Biochemist: The target is a bacterial histidine phosphatase family protein, and the surface the nanobody covers is mostly helical, with greasy patches set among charged side chains and loops at the edge. Both chains are numbered sequentially from their first residue.
Target sequence: MKTVLLLRHAKSSWDQPHLPDPLRPLDPRGRRAAPRMGDYMARAGLIPHRVLCSPARRAVETWELVSTYLGDSVRFEITQDLYDASPGGLLAILQHLPHEEDTVLLVGHNPTFEELASALAGGGRTESMAELARKYPTGALAVIDFSVGGWPDVREGAGYLRDFIRPRSLKP
Starting nanobody sequence: QVQLQESGGGLVQAGGSLRLSCAASGSISRIYQMTWYRQAPGKQREWVATMYFDGTTFYASSVEGRFTLSRDNAKNTVYLQMNSLKPEDTAVYYCNLSQLAIEYWGQGTQVTVSS

In silico complex, binder last:
Amino acid sequence: MKTVLLLRHAKSSWDQPHLPDPLRPLDPRGRRAAPRMGDYMARAGLIPHRVLCSPARRAVETWELVSTYLGDSVRFEITQDLYDASPGGLLAILQHLPHEEDTVLLVGHNPTFEELASALAGGGRTESMAELARKYPTGALAVIDFSVGGWPDVREGAGYLRDFIRPRSLKP
Amino acid sequence: QVQLQESGGGLVQAGGSLRLSCAASGSISRIYQMTWYRQAPGKQREWVATMYFDGTTFYASSVEGRFTLSRDNAKNTVYLQMNSLKPEDTAVYYCNLSQLAIEYWGQGTQVTVSS
């Protein structure tokens, strides 16, 4: 079984409008939400083998705050593809992941994450599918399972949306 | 705690070069970013360039192609090589380090470019 975790970066700040987009930081709400998502992931056993993260400051800060709950064994890398690639480009990256790694976390952006999650999930829990179809807000996490022998067999429609967690559903 | 020390500022003629250094000491996280800002008299602080811990760099459009970030990991030091300097580059240059959503600032170093 392979599992793909898609975390859209937490809420970002517009307080410094002159900053280039890649350097926009989290706002106070996003800085509170990211640790709650990290705590949830730890309690739910959602511990990735590998994390691929957009270089955008808001994505890196989201991972920074989440990572404090996930231990030191997680392999982390920044890749421009999480900022620039199409859903198809990200799918190609997933298909080349190491065989021995069963769970990957991507930290990135909309619209790509909404499109990728919708394309991958051929089915899922009814409530999770409905929530994904409605909106993919900042800080939300999609949990998608694939009953496949390897990453090359991860493809559109092959995924089962196990869960879709929004920050507002996590208690303070 | 983190302490930052800038150096390398000074007076230079237009078209010249300077190299600024920002040395970091203290508890440095594995995930961090280091940023140069500048502030000219009577103006707001302006972002110049940022380097992430993994070596990824970003530059303001006003300096791209003229300024280059590099680092020496053994010394925990980031460098800003400033070439083809213009009078408009005259400012106090500040080093900033961000880690775990906390920012640390140096005291600044003056760069003056005469025409």
How does the starting design sit on that surface?

Structural biologist: All three CDRs take part in the modelled complex. In CDR1, binder I31 lies against target E64 and Q33 against target R57. In CDR2, Y52 reaches target P55, V60 and I78, and its side chain hydrogen-bonds to the backbone of P55 and R57. F53 covers target F76 and I78, D54 touches I78, and T50 meets L23, which framework W47 also covers along with P20. In CDR3, the backbone of L100 hydrogen-bonds to target E64, A101 rests on R31, and E103 forms a salt bridge with R57. Everything here, structures and verdicts alike, comes from computed predictions; no affinity has been measured.

Biochemist: Take that design as the reference. The first trial is D54A, in CDR2. What happens?

Structural biologist: D54A is predicted to destabilize the complex, so the reference stays. The aspartate touches target I78; with alanine, the model doesn't settle on a pose firm enough to read contacts from. Alanine is the greasier residue and might be expected to suit an isoleucine, so the listed contact doesn't explain the loss.

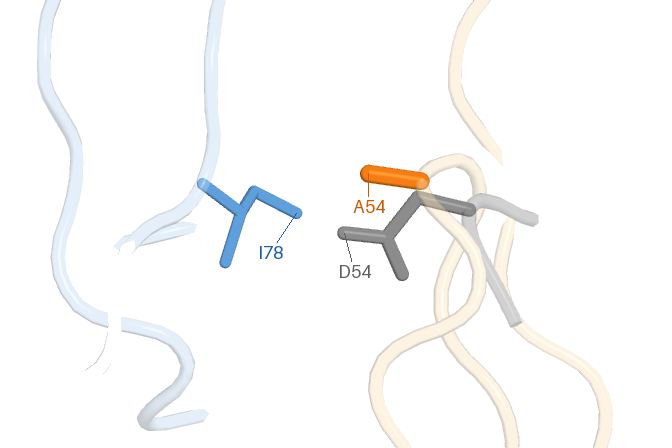
Close-up of D54A, with the old side chain gray, the new one orange and target I78 blue. The close-ups each come from a single predicted structure, whose polar contacts are dashed; the text follows the consensus of the predictions, so the two can differ.

Biochemist: Next, two CDR3 swaps together: L100E and E103S.

Structural biologist: Together they are predicted to destabilize the complex, and neither is kept. In the reference, L100 bonds through its backbone to target E64, while E103 pairs with target R57. The double variant gives no dependable pose. A likely reason is charge: one swap brings a negative group near E64, and the other removes the negative partner of R57. The trial can't say which matters more.

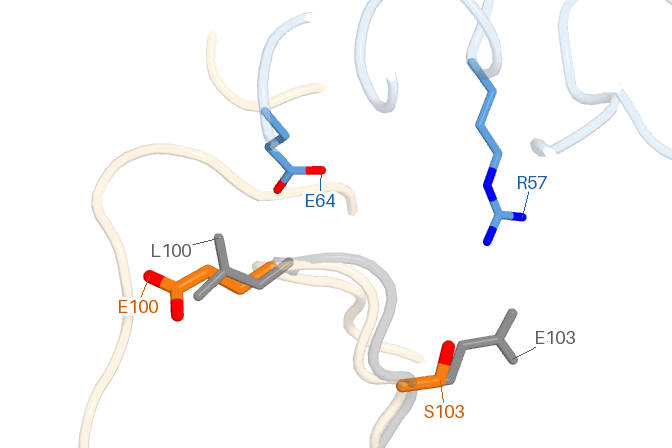
Close-up of L100E and E103S, laid onto the earlier design's pose, with target R57 and E64.

Biochemist: What about I31P in CDR1?

Structural biologist: The prediction is again a destabilized complex, and the reference keeps its isoleucine. I31 lies against target E64, but the proline variant has no reliable pose to compare. Proline is also nonpolar, so greasiness alone may not be enough here; its rigid ring perhaps suits this loop poorly.

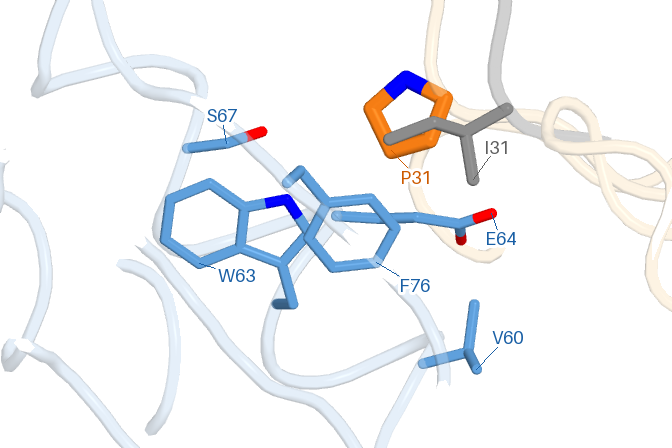
Close-up of I31P, with target V60, W63, E64, S67 and F76.

Biochemist: In CDR2, Y52K replaces an aromatic side chain with a long, positively charged one.

Structural biologist: Y52K is expected to destabilize the complex, so tyrosine stays. It has a broad role, packing on target P55, V60 and I78 while its side chain hydrogen-bonds to the backbone of P55 and R57. No trustworthy contacts can be read for the lysine. Its positive charge would probably be unwelcome so close to target R57.

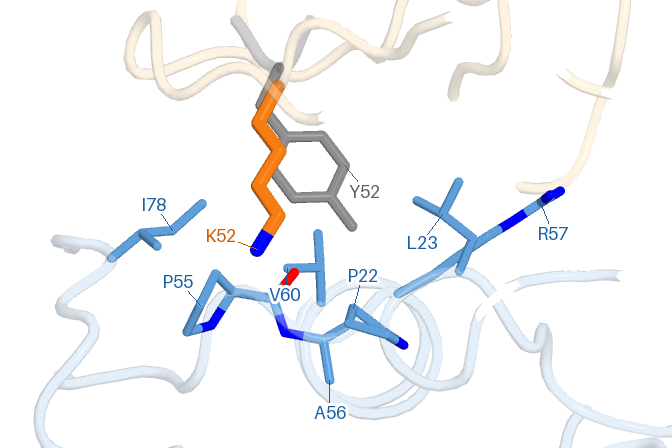
Close-up of Y52K, laid onto the earlier design's pose, with target P22, L23, P55, A56, R57, V60 and I78.

Biochemist: A101Q puts a larger, polar side chain into CDR3. Does the model accept it?

Structural biologist: It is predicted to destabilize the complex, and the reference is unchanged. The small alanine sits against target R31, whereas the glutamine variant yields no pose worth interpreting. Extra bulk at a close contact is the plausible problem.

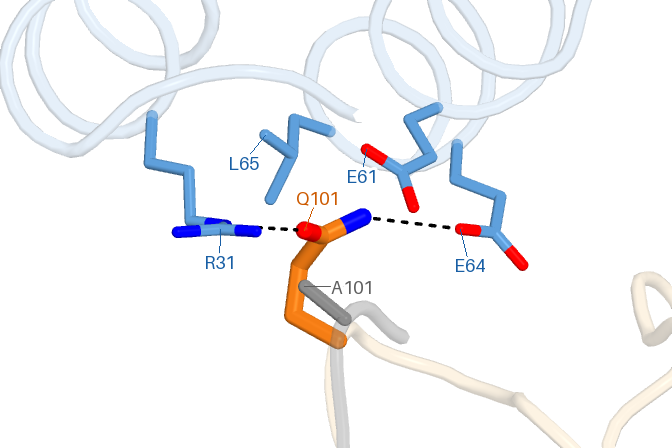
Close-up of A101Q, with target R31, E61, E64 and L65.

Biochemist: E103D keeps the negative charge but shortens the side chain.

Structural biologist: This swap is predicted to stabilize the complex, and the design carrying D103 becomes the reference. Glutamate and aspartate both form a salt bridge with target R57. Keeping the charge fits keeping that bridge, but the contacts don't show why the shorter acid does better.

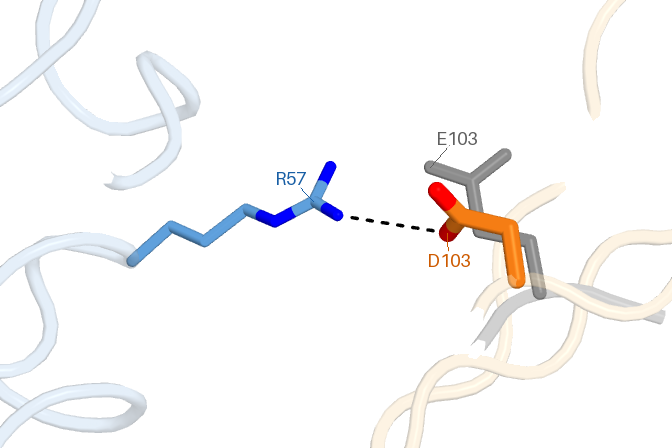
Close-up of E103D, with target R57.

Biochemist: With D103 in place, the next trial pairs F58V in CDR2 with L100Y in CDR3.

Structural biologist: The pair is predicted to destabilize the complex strongly, so both original residues remain. F58 makes only a slight contact with target P55. L100 does more, packing on target E64 as well as bonding to it through the backbone. Neither replacement has a confidently placed contact. One swap shrinks a side chain and the other enlarges one, and the trial can't divide the blame.

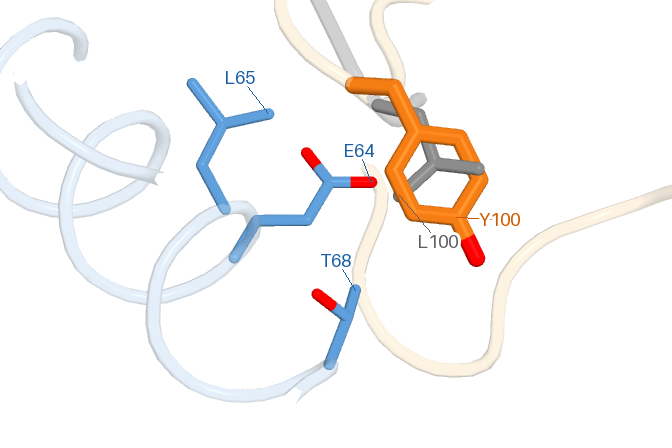
Close-up of L100Y, with target E64, L65 and T68.

Biochemist: F53G strips a CDR2 position of its side chain entirely.

Structural biologist: F53G, too, is predicted to destabilize the complex, and phenylalanine stays in the reference. Its ring covers target F76 and I78, both greasy. Glycine has no side chain to cover them, which probably accounts for the loss, though the variant's own pose is too uncertain to inspect.

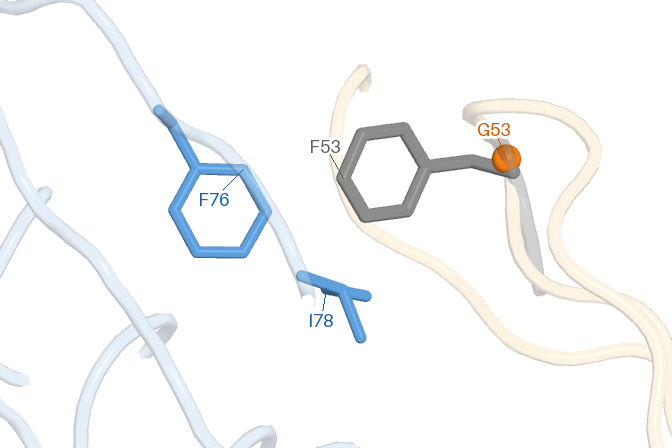
Close-up of F53G, with target F76 and I78.

Biochemist: Back to CDR1, with I31H. Histidine is a polar ring, and it can carry a positive charge.

Structural biologist: The model expects a large destabilization, and I31 stays. Isoleucine packs on target E64, so some attraction between a histidine and that acid might be imagined. The prediction doesn't bear it out, and no firm pose emerges. Exchanging a greasy side chain for a polar one is the likelier cost.

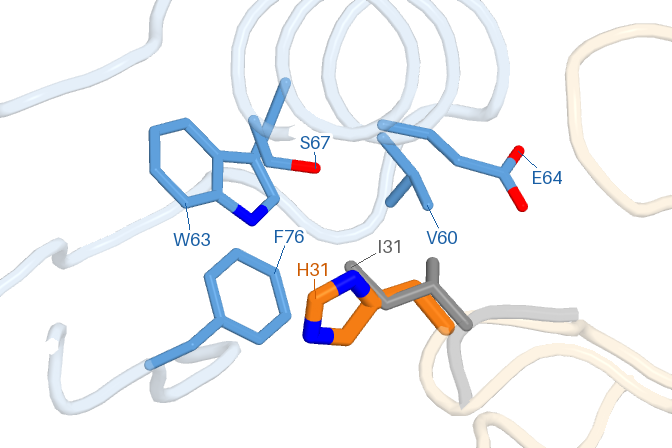
Close-up of I31H, with target V60, W63, E64, S67 and F76.

Biochemist: T56I makes a CDR2 position greasier. Does that help?

Structural biologist: No, it is predicted to destabilize the complex, and threonine is retained. Neither threonine nor isoleucine holds a steady contact with the target, so the contacts offer no explanation.

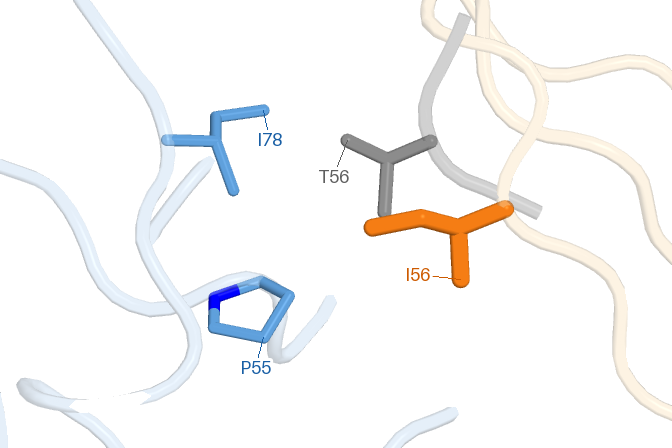
Close-up of T56I, with target P55 and I78.

Biochemist: Q33F swaps a polar CDR1 side chain for a large aromatic one. How does it fare?

Structural biologist: A large stabilization of the complex is predicted, and F33 joins D103 in the reference. Glutamine touches target R57 alone; phenylalanine covers R57, V60 and E61. The broad, greasy ring probably makes better use of this patch. Elsewhere, the side chain of Y52 gains a hydrogen bond to the backbone of target P22, while D103 loses its salt bridge with R57. The predicted gain comes despite that loss.

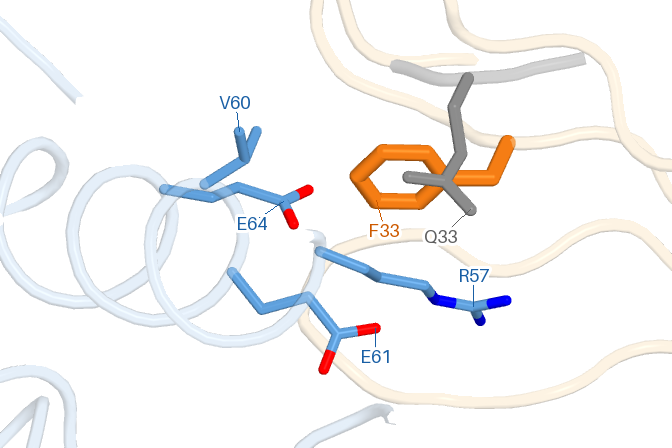
Close-up of Q33F, with target R57, V60, E61 and E64.

Biochemist: Then F33L tests whether a smaller greasy residue can do the same job.

Structural biologist: It is predicted to destabilize the complex strongly relative to the new reference, so F33 stays. Leucine still packs on target R57 but no longer reaches V60 or E61. I31 picks up a contact with F76, which evidently doesn't compensate. Greasiness alone seems insufficient; the size of the aromatic ring appears to matter.

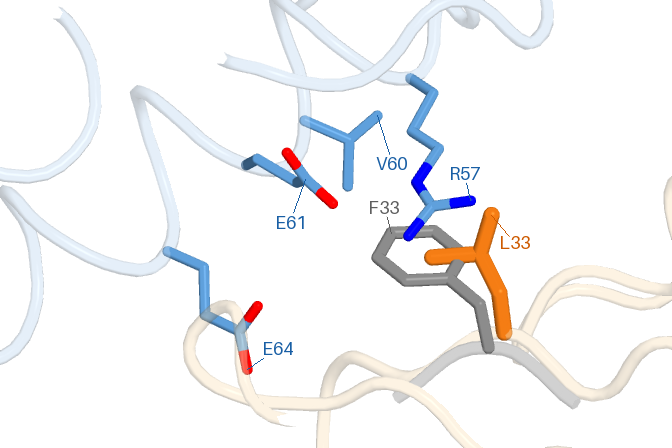
Close-up of F33L, with target R57, V60, E61 and E64.

Biochemist: I31L is a subtler change, between two greasy side chains of equal size.

Structural biologist: It is predicted to leave the stability of the complex about where it was, so the reference keeps I31. Leucine holds the contact with target E64 and adds F76, while F53 gains V60. Similar size and greasiness may explain why so little changes, even with the extra contacts.

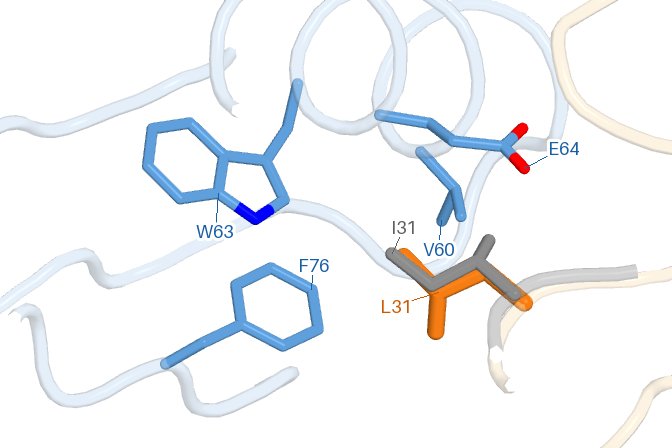
Close-up of I31L, with target V60, W63, E64 and F76.

Biochemist: R30K, also in CDR1, preserves the positive charge.

Structural biologist: R30K is nevertheless predicted to destabilize the complex, and arginine remains. R30 has no steady contact with the target; K30 brushes E64 and F76. Meanwhile, Y52 loses its side-chain hydrogen bond to the backbone of P22. That loss may contribute, but the contacts don't settle the matter.

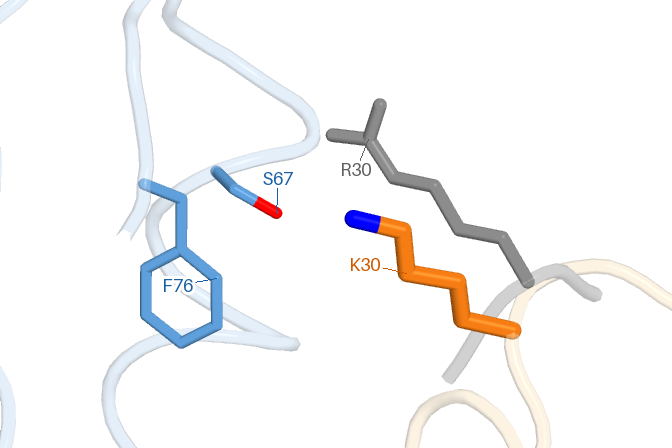
Close-up of R30K, with target S67 and F76.

Biochemist: Now I31L returns, this time together with A101G in CDR3.

Structural biologist: The combination is predicted to stabilize the complex, and both swaps enter the reference. L31 now packs on target V60, E64 and F76. A101 packs on target R31, while G101 hydrogen-bonds to it through the backbone. Elsewhere, S29 gains a hydrogen bond to E64, Y37 packs on Q16, and F53 reaches V60. Since I31L alone changes little, the gain depends on A101G or on the pairing; A101G hasn't been tried by itself.

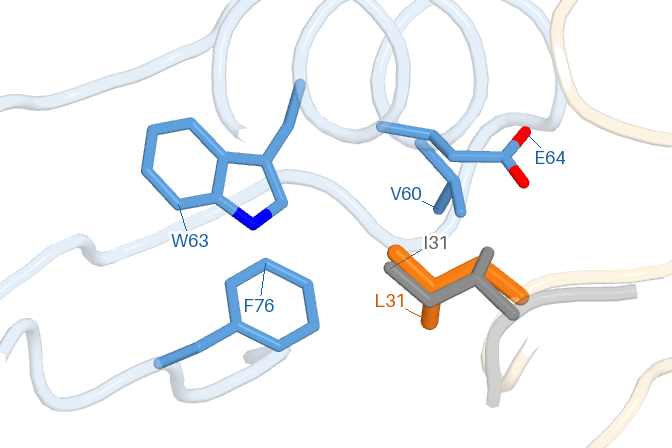
Close-up of I31L, with target V60, W63, E64 and F76.

Biochemist: So where does the design end up?

Structural biologist: The overall best is this latest reference, carrying I31L, Q33F, A101G and E103D, and its complex is predicted to be far more stable than the starting one.
Final nanobody sequence: QVQLQESGGGLVQAGGSLRLSCAASGSISRLYFMTWYRQAPGKQREWVATMYFDGTTFYASSVEGRFTLSRDNAKNTVYLQMNSLKPEDTAVYYCNLSQLGIDYWGQGTQVTVSS

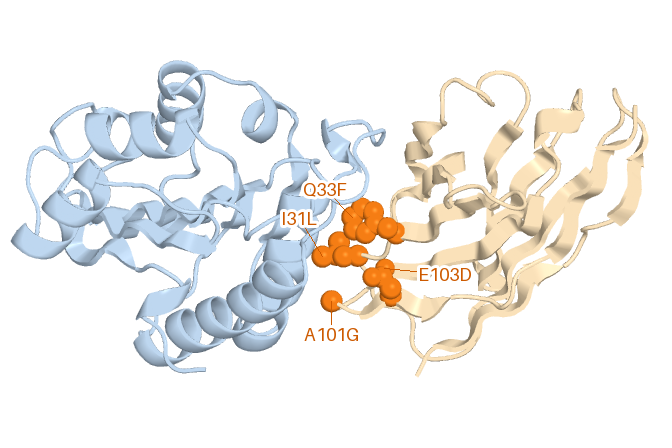
The whole final complex, with the target pale blue, the binder pale orange and the side chains that differ from the start shown as orange spheres.

Biochemist: What does this target want from a binder, then?

Structural biologist: The predictions favor a large aromatic at binder position 33, over target R57, V60 and E61; neither glutamine nor leucine matches phenylalanine there. Position 31 wants a flexible greasy side chain near E64 and F76. Isoleucine and leucine are about equal, while proline and histidine fare worse.

In CDR2, keep Y52, which hydrogen-bonds to the backbone of target P22, P55 and R57 and packs on L23, and keep F53 over V60 and I78. Lysine at 52 and glycine at 53 both look costly. D54, T56 and, in CDR1, R30 are also best left alone, though contacts don't explain why.

In CDR3, position 101 favors something small beside target R31: glutamine does poorly, and glycine does well alongside L31. Position 103 favors a short acid. D103 pairs with R57 at first and with R31 in the final model, so a negative charge suits this arginine-bearing surface. Leucine is the safe choice at 100, although both alternatives, glutamate and tyrosine, were tried only with a second swap. Above all, avoid trading greasy contact for polarity at 31, or aromatic breadth for something smaller at 33.